# An antibody Fv against a Bacteroidota nitroreductase

The target was an oxygen-insensitive NAD(P)H nitroreductase from Bacteroidota.

Target sequence: MNFLDLAKRRYATKKYDATKKISAAQIEELKAIIRLSPSSINSQPWKFTFVTNEKVKAKLAAQSYTNENSINDVGLVVVFSVMEDIEHFEARNISILPEGWIKGFYEPLVRARGEQATKSWMENQVYLSLGYFLSACISLGLDATPMEGIDRQAYKAILGQEGYAPLFVVTVGYADHTDTAHPTVSPKTRFELEEIIESI

Starting Fv, numbered sequentially along each chain: VH: QVQLQQSGAELVKPGASVKISCKASGVTFKYGSINWVKQRPGKGLEWIGQIAPEFGITNYNGKFKGKATLTADKSSSTAYMQLSSLSSEDSAVYFCARIDFRKLESRMTYWGQGTSVTVSS VL: DIQMTQTTSSLSASLGDRVTISCRASQDIYDFLNWYQQKPDGTVKLLIYYADNLQSGVPSRFSGSGSGTDYSLTISNLEQEDIATYFCQQTYDYPKTFGGGTKLEIK

Computed backbone of the complex, before any changes:
């Protein structure tokens, strides 16, 4: 199946079949894939927390506003987090890069713009990995939905996560055949090609 | 006072392996890397690779991938380089040198005394 | 790999002379170049980093210059203790390659 077909098939799944769970083999494959996510200058300012434990999932679900049912119903949720401390990020991740990348790109184009701009740039890398991950999920026949509607501080506390800040969570499972968000019931809508794409 | 103390000279046979050490004192491995450099007799310096022991991260010169293996023991502040499948081309003095990451600079400020490895038939 | 060339392998000079040692990169390295001194006993120390910055504790008679592909180390007022082999190194990209070295001797 080509990727255009996969792009048409995936959607923001709203109802999951709680009787179908992602397999351990699929989970291990997703871990291997997400590790290969691209990032600007290979900066990798991320941590991915794979949660299958039902008690932990239930705690996360309770802190996810309207996303509670989806989190409880899937076999896997993945919490996407970004490194909190710029100095630690620099020492651990940036300092091992070639000096030309550090002095030619990171310092003048990222760090010189200030702390807030640097943190935003790090978050952008985590969102880049999200696009990569969603594609991996549909390529394995899995339905996945990214959700920003979470209590980030509560997630951090539940996970016991030091040095990283949760940004969003992804549910990974199988869509329920009665899900009215499915494209056969609710067609995907996008702006027209000529409104968002140009060729020069 | 930062010092890098390397293990002593090695005389080894072709095909064998050798492991040399570099012990750091006056500094921890935090926010730094240990780099390894080869110098054949009468020749220049070659960068082999580096290890950032705090994080267990390594970078290798592709020429030495498969030849050199870099490891470290944080508790003893000691880095190691293992050379495998030794041949006469591996006879050299091997240096360790430390880079401090504090200002994102790639300069080898502190050097060990060197370890001579001689591969003889 | 970026190749670093020191075309002069050996250089003779007199005490008090001004000596210049050259280093050329196979591509632009944007001043990411260091200079090291190796004494006859084999000990190595850093002299210059980022093309022209003097390392702490290094005598001010040492200086670095250059840009692009062409770099130089200058020793003004040569002293006996400056007898050594001098190496350039680029740190712009991996692997961090060294020049072949220039051995400095007293006439």
């Amino acid at each position: 199946m080509n990727f255009l077909d996969l792009a048409k098939r995936r959607y923001a799944t709203k109802k999951y079949d709680a009787t179908k769970k992602i397999s351990a083999a699929q989970i291990e494959e997703l871990k291997a894939i997400i590790r290969l996510s691209p990032s600007s200058i290979n900066s990798q300012p991320w941590k991915f927390t794979f949660v299958t434990n039902e008690k932990v999932k239930a705690k996360l679900a309770a802190q996810s506003y309207t996303n509670e049912n989806s989190i409880n119903d899937v076999g896997l949720v993945v919490v996407f987090s970004v490194m909190e401390d710029i100095e630690h990020f620099e020492a651990r991740n940036i300092s091992i890069l070639p000096e030309g990348w550090i002095k030619g790109f990171y310092e003048p184009l990222v760090r010189a713009r200030g702390e807030q701009a640097t943190k935003s740039w790090m978050e952008n890398q985590v969102y880049l990995s999200l696009g990569y991950f969603l594609s991996a999920c549909i390529s394995l026949g899995l339905d996945a939905t990214p959700m920003e509607g979470i209590d980030r501080q509560a997630y951090k506390a539940i996970l016991g996560q030091e040095g990283y800040a949760p940004l969003f969570v992804v549910t990974v499972g199988y869509a329920d055949h009665t899900d009215t968000a499915h494209p056969t019931v609710s067609p995907k809508t996008r702006f027209e090609l000529e409104e968002i794409i140009e060729s020069i | 006072q930062v010092q890098l103390q390397q293990s002593g000279a090695e005389l080894v046979k072709p095909g064998a392996s050798v492991k040399i050490s570099c012990k750091a004192s006056g500094v921890t491995f935090k926010y730094g890397s240990i780099n390894w450099v080869k110098q054949r007799p009468g020749k220049g310096l070659e960068w082999i690779g580096q290890i950032a022991p705090e994080f267990g991260i390594t970078n290798y010169n592709g020429k030495f991938k498969g030849k050199a293996t870099l490891t470290a023991d944080k508790s003893s502040s000691t880095a190691y380089m293992q050379l495998s499948s030794l041949s006469s081309e591996d006879s050299a003095v091997y240096f360790c040198a430390r880079i401090d990451f504090r200002k994102l600079e790639s300069r080898m400020t502190y050097w060990g005394q060197g370890t001579s490895v001689t591969v003889s038939s | 790999d970026i190749q670093m060339t020191q075309t002069t392998s050996s250089l003779s000079a007199s005490l008090g002379d001004r000596v210049t040692i050259s280093c050329r990169a196979s591509q632009d390295i944007y001043d990411f170049l260091n200079w090291y001194q190796q004494k006859p006993d084999g000990t190595v120390k850093l002299l210059i980093y980022y093309a022209d910055n003097l390392q702490s504790g290094v005598p001010s008679r040492f200086s670095g210059s250059g840009s692009g592909t062409d770099y130089s180390l200058t020793i003004s007022n040569l002293e006996q203790e400056d007898i050594a082999t001098y190496f350039c190194q680029q740190t712009y990209d991996y692997p961090k390659t060294f020049g072949g070295g220039t051995k400095l001797e007293i006439k």

Every structure and binding outcome here came from prediction, and none from measurement.

## CDR-H3 and CDR-L3 near target E99

The first mutant was heavy S106→P, in CDR-H3, where the serine rested against target E99. Relative to the starting design, the substitution was predicted to disfavor complex formation. The mutant could not be placed reliably on the target. Proline restricts the backbone and lacks an amide hydrogen, so it may have distorted the loop.

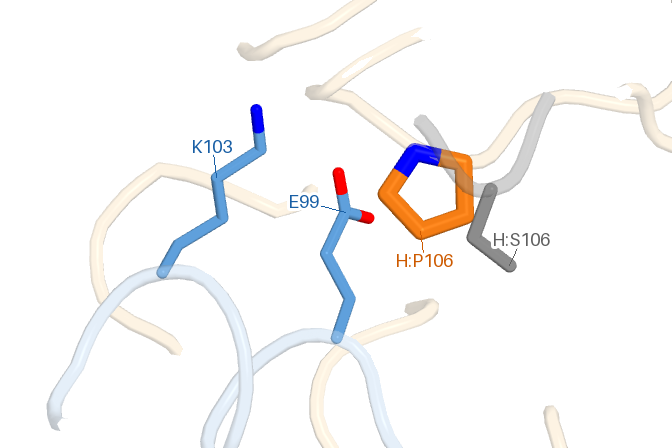
Heavy S106→P laid onto the earlier design's pose near target E99 and K103, with the old side chain gray, the new one orange and target residues blue. Throughout, dashed lines are the polar contacts of just the one model drawn; some don't hold up in repeat predictions, and the text doesn't count them.

Light T91→Y replaced a CDR-L3 threonine that hydrogen-bonded to target E99, both backbone to backbone and through a further bond. In the prediction, this made a looser binder than the starting design. No dependable binding geometry emerged. A large ring probably could not fit where the small threonine had approached E99 so closely.

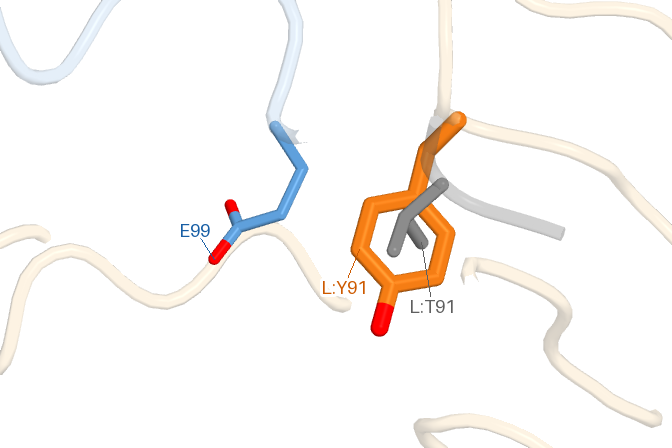
Light T91→Y with target E99.

Next door, light Y92→D changed a tyrosine that lay against target G100 and shared a backbone hydrogen bond with it. Predicted binding was worse than that of the starting design, and the mutant's position on the target was uncertain. Aspartate could in principle have kept the backbone bond, so likelier causes were the missing ring and a new negative charge near target E99.

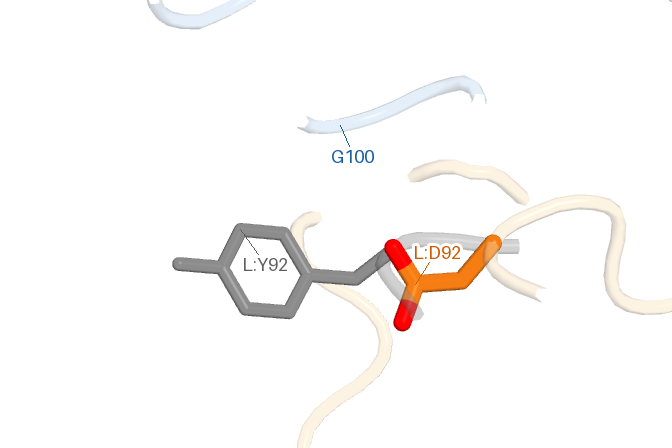
Light Y92→D with target G100.

## The heavy-chain loops along the target's helices

Heavy F101→V shrank a CDR-H3 residue that packed against target S95 and I96. With valine in place, the binder was predicted to outperform the starting design, and it became the best design so far. Valine touched target A91 and S95, while a backbone hydrogen bond between heavy K103 and target K103 disappeared. A compact hydrophobic group perhaps sat more easily against these two small helix residues.

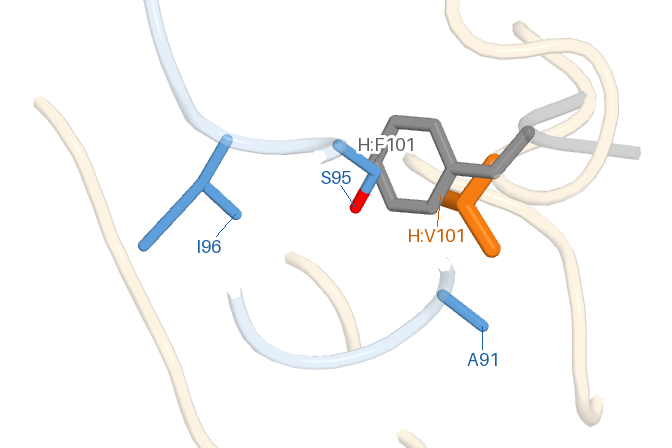
Heavy F101→V with target A91, S95 and I96.

In CDR-H2, heavy F55→L replaced a ring that spanned target H88, A91 and R92. The mutant was compared with the best design so far, and its computed binding was judged worse. Leucine reached only A91. Heavy L104 also lost a backbone hydrogen bond to target K103, and heavy S106 lost its contact with target E99. This stretch of helix seemed to need a broad, flat side chain, which histidine and arginine can both lie against.

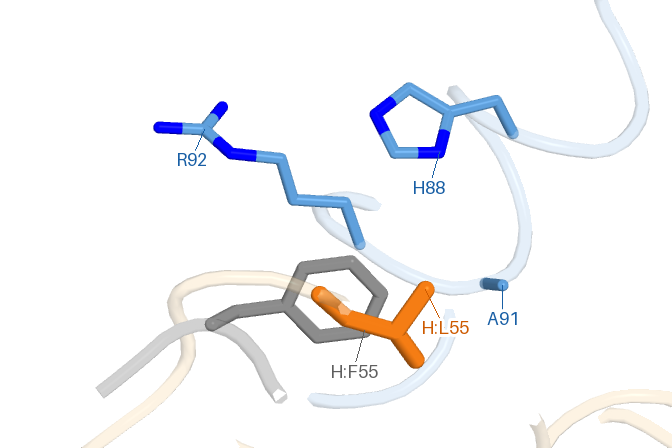
Heavy F55→L with target H88, A91 and R92.

Heavy A52→L enlarged a CDR-H2 residue that had no consistent contact with the target. Relative to the best design so far, it seemed in the model to favor complex formation, and it was carried forward with heavy V101. Leucine reached target I96, and heavy L104 gained a contact with target Y106. The longer side chain likely filled a gap beside the hydrophobic I96.

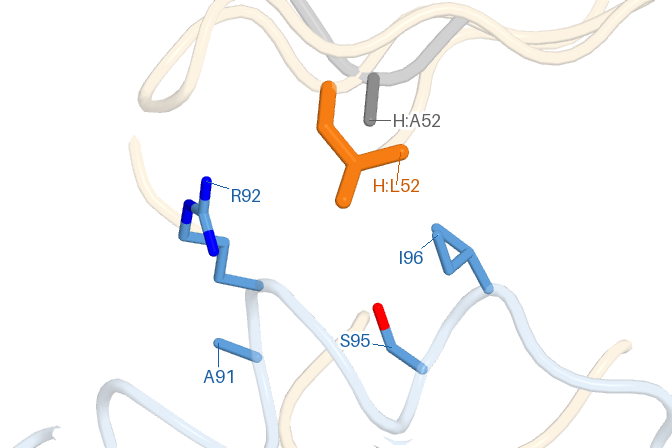
Heavy A52→L with target A91, R92, S95 and I96.

Heavy L104→S altered a CDR-H3 leucine that nestled among target E90, I94, S95, I102 and Y106, with a backbone hydrogen bond to target K103. This was predicted to give a far looser binder than the best design so far. The model found no trustworthy arrangement of the complex. Serine was probably too short to occupy this largely hydrophobic site, which suggested that heavy 104 served as an anchor.

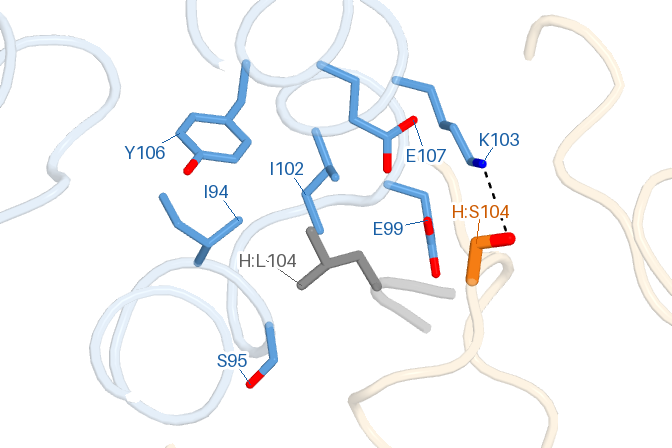
Heavy L104→S with target residues including I94, S95, I102 and Y106.

Heavy I57→S replaced a CDR-H2 isoleucine that leaned on target R92 and I96. Modelled binding was worse than that of the best design so far. Serine made no lasting contact, although heavy K103 regained its backbone hydrogen bond to target K103. That bond apparently did not make up for the lost hydrophobic cover over I96.

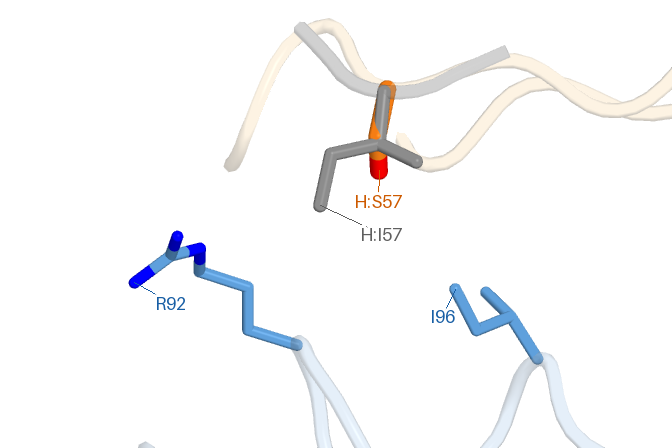
Heavy I57→S with target R92 and I96.

Heavy V101→E put a charge where valine had touched target A91 and S95. With glutamate in place, the binder was expected to underperform the best design so far, so valine stayed. The glutamate did not engage the target, though heavy Y31 picked up contacts with target E87 and A91. With no positive partner in A91 or S95, a carboxylate probably had little to offset the cost of shedding water.

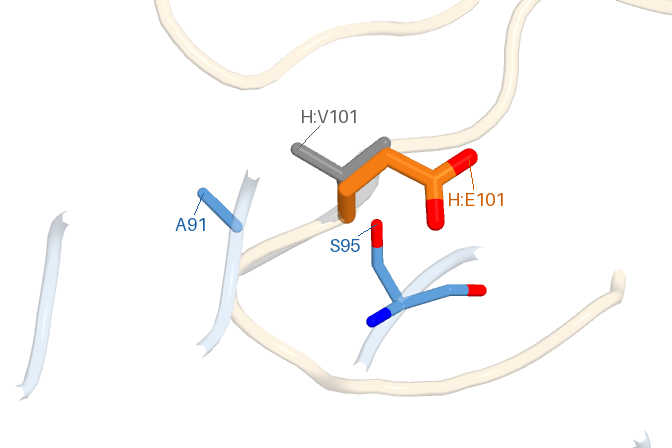
Heavy V101→E with target A91 and S95.

Heavy L104→R returned to the leucine held among target E90, I94, S95, I102 and Y106. Against the best design so far, its predicted binding was judged about equivalent, and leucine was kept. Arginine formed salt bridges with target E90 and E107 and still packed against I102. Unlike serine, it was long enough to reach across the site, and its charge pairing plausibly compensated for the reduced packing.

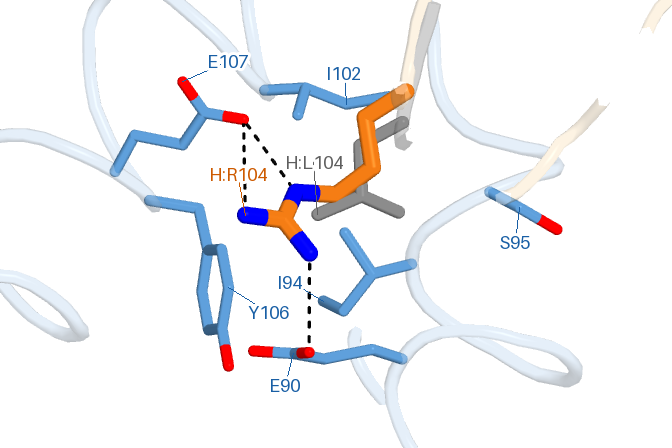
Heavy L104→R with target E90, I94, S95, I102, Y106 and E107.

## CDR-L1 and CDR-H3 around target E99 and K103

Light F32→I changed a CDR-L1 ring that lay over target E99, G100 and K103. In the prediction it strongly favored complex formation relative to the best design so far, and it joined the two heavy substitutions. Isoleucine kept the contacts with E99 and K103 but left G100. Heavy S106 gained a backbone hydrogen bond to target E99, and the backbone-to-backbone bond with E99 shifted from light T91 to light Y92. Light Y94 lost its contact with target L97. The smaller hydrophobic side chain may have let the neighboring loops settle more closely around E99.

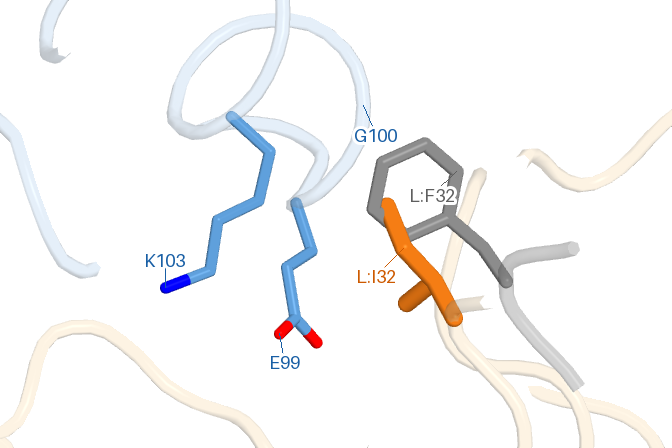
Light F32→I with target E99, G100 and K103.

Heavy S106→I replaced the serine that now had a backbone hydrogen bond to target E99. The computed result was a binder neither tighter nor looser than the best design so far, and serine stayed. Isoleucine traded that bond for packing against target S95, E99 and I102. Light T91 recovered its backbone bond with E99, and light Y94 touched target L97 again. Since extra bulk was tolerated here, proline's earlier effect more likely came from its backbone constraints.

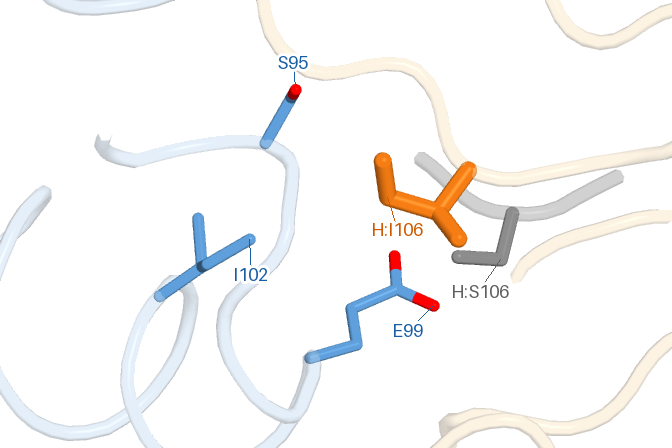
Heavy S106→I with target S95, E99 and I102.

Light I32→E introduced an acid where isoleucine had packed against target E99 and K103. Predicted binding was far worse than that of the best design so far. Glutamate still touched both residues and hydrogen-bonded to the backbone of target G100, while heavy S106 gained a hydrogen bond to E99. However, the new carboxylate sat close to that of E99, and repulsion probably outweighed the added bonds.

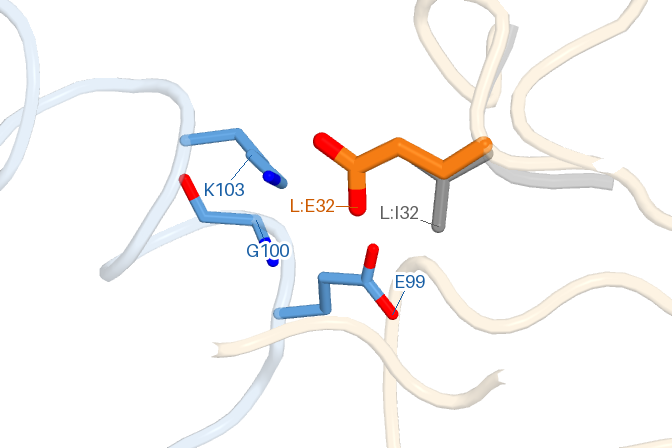
Light I32→E with target E99, G100 and K103.

## CDR-L2 and CDR-H2

Light N53→K changed a CDR-L2 residue with no regular target contact. With lysine in place, the binder was predicted to roughly match the best design so far, and the substitution was not kept. Lysine also stayed clear of the target, although light Y94 regained its contact with target L97. The charge was presumably too distant to matter.

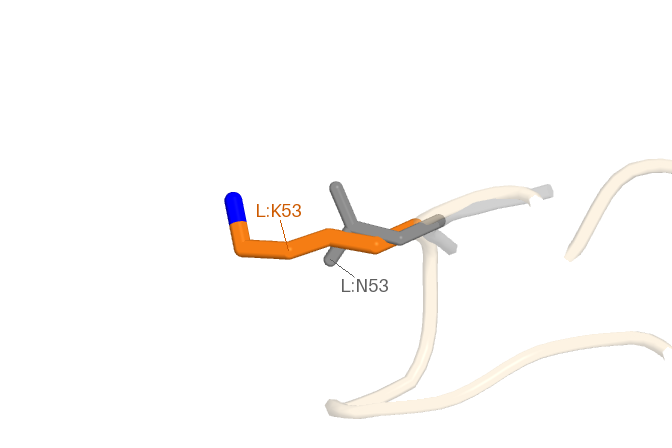
Light N53→K, with no target residue near enough to be drawn.

Heavy N59→T replaced a CDR-H2 asparagine that only grazed target I96. Set against the best design so far, its modelled binding was judged about the same, so asparagine remained. Threonine made no persistent contact. Heavy L52 lost its packing on I96 while light Y94 picked up target L97, and these shifts may have canceled out.

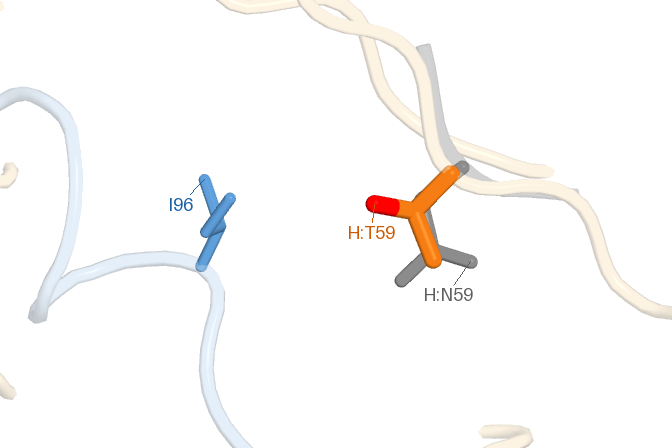
Heavy N59→T with target I96.

Heavy F55→W enlarged the ring lying across target H88, A91 and R92. Relative to the best design so far, it was predicted to leave complex formation essentially unaffected, and phenylalanine was retained. Tryptophan kept all three contacts and added a hydrogen bond to H88. Taken with the leucine mutant, this suggested that aromatic coverage mattered more than the extra bond.

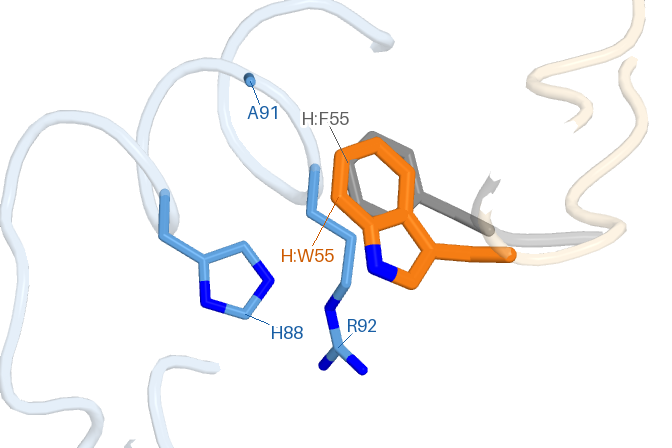
Heavy F55→W with target H88, A91 and R92.

## The interface as a whole

The best design overall carried heavy A52→L + heavy F101→V + light F32→I. Its predicted binding was far better than that of the starting design, and its interface was modelled with confidence.

Final design: VH: QVQLQQSGAELVKPGASVKISCKASGVTFKYGSINWVKQRPGKGLEWIGQILPEFGITNYNGKFKGKATLTADKSSSTAYMQLSSLSSEDSAVYFCARIDVRKLESRMTYWGQGTSVTVSS VL: DIQMTQTTSSLSASLGDRVTISCRASQDIYDILNWYQQKPDGTVKLLIYYADNLQSGVPSRFSGSGSGTDYSLTISNLEQEDIATYFCQQTYDYPKTFGGGTKLEIK

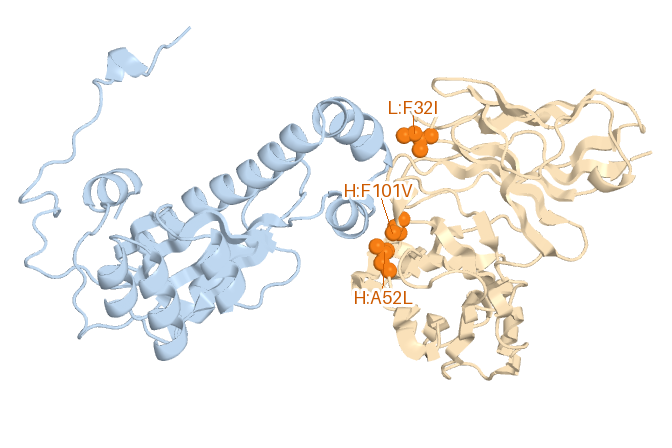
The whole final complex, with the target pale blue, the binder pale orange and the side chains that differ from the start as orange spheres.

On the heavy side, the predictions favored hydrophobic side chains sized to their sites. These were an aromatic ring at heavy 55 across target H88, A91 and R92, leucine at heavy 52 and isoleucine at heavy 57 on target I96, and a compact valine at heavy 101 against target A91 and S95. Heavy 104 needed a long side chain, either leucine packing among target I94, I102 and Y106 or arginine pairing with target E90 and E107.

Around target E99 and G100, the predictions favored isoleucine at light 32, with light T91 and Y92 retained for close hydrogen bonding and packing. Heavy 106 accepted serine or isoleucine. The final model also had light Y94 bonded to the backbone of target I96 and heavy E105 in a salt bridge with target K103, though neither binder residue was varied.

The predictions argued against acids at light 32, light 92 and heavy 101, serine at heavy 57 or 104, leucine at heavy 55, a bulky ring at light 91 and proline at heavy 106. Added hydrogen bonds alone did not ensure better predicted binding, and all three retained substitutions adjusted the size of a nonpolar side chain.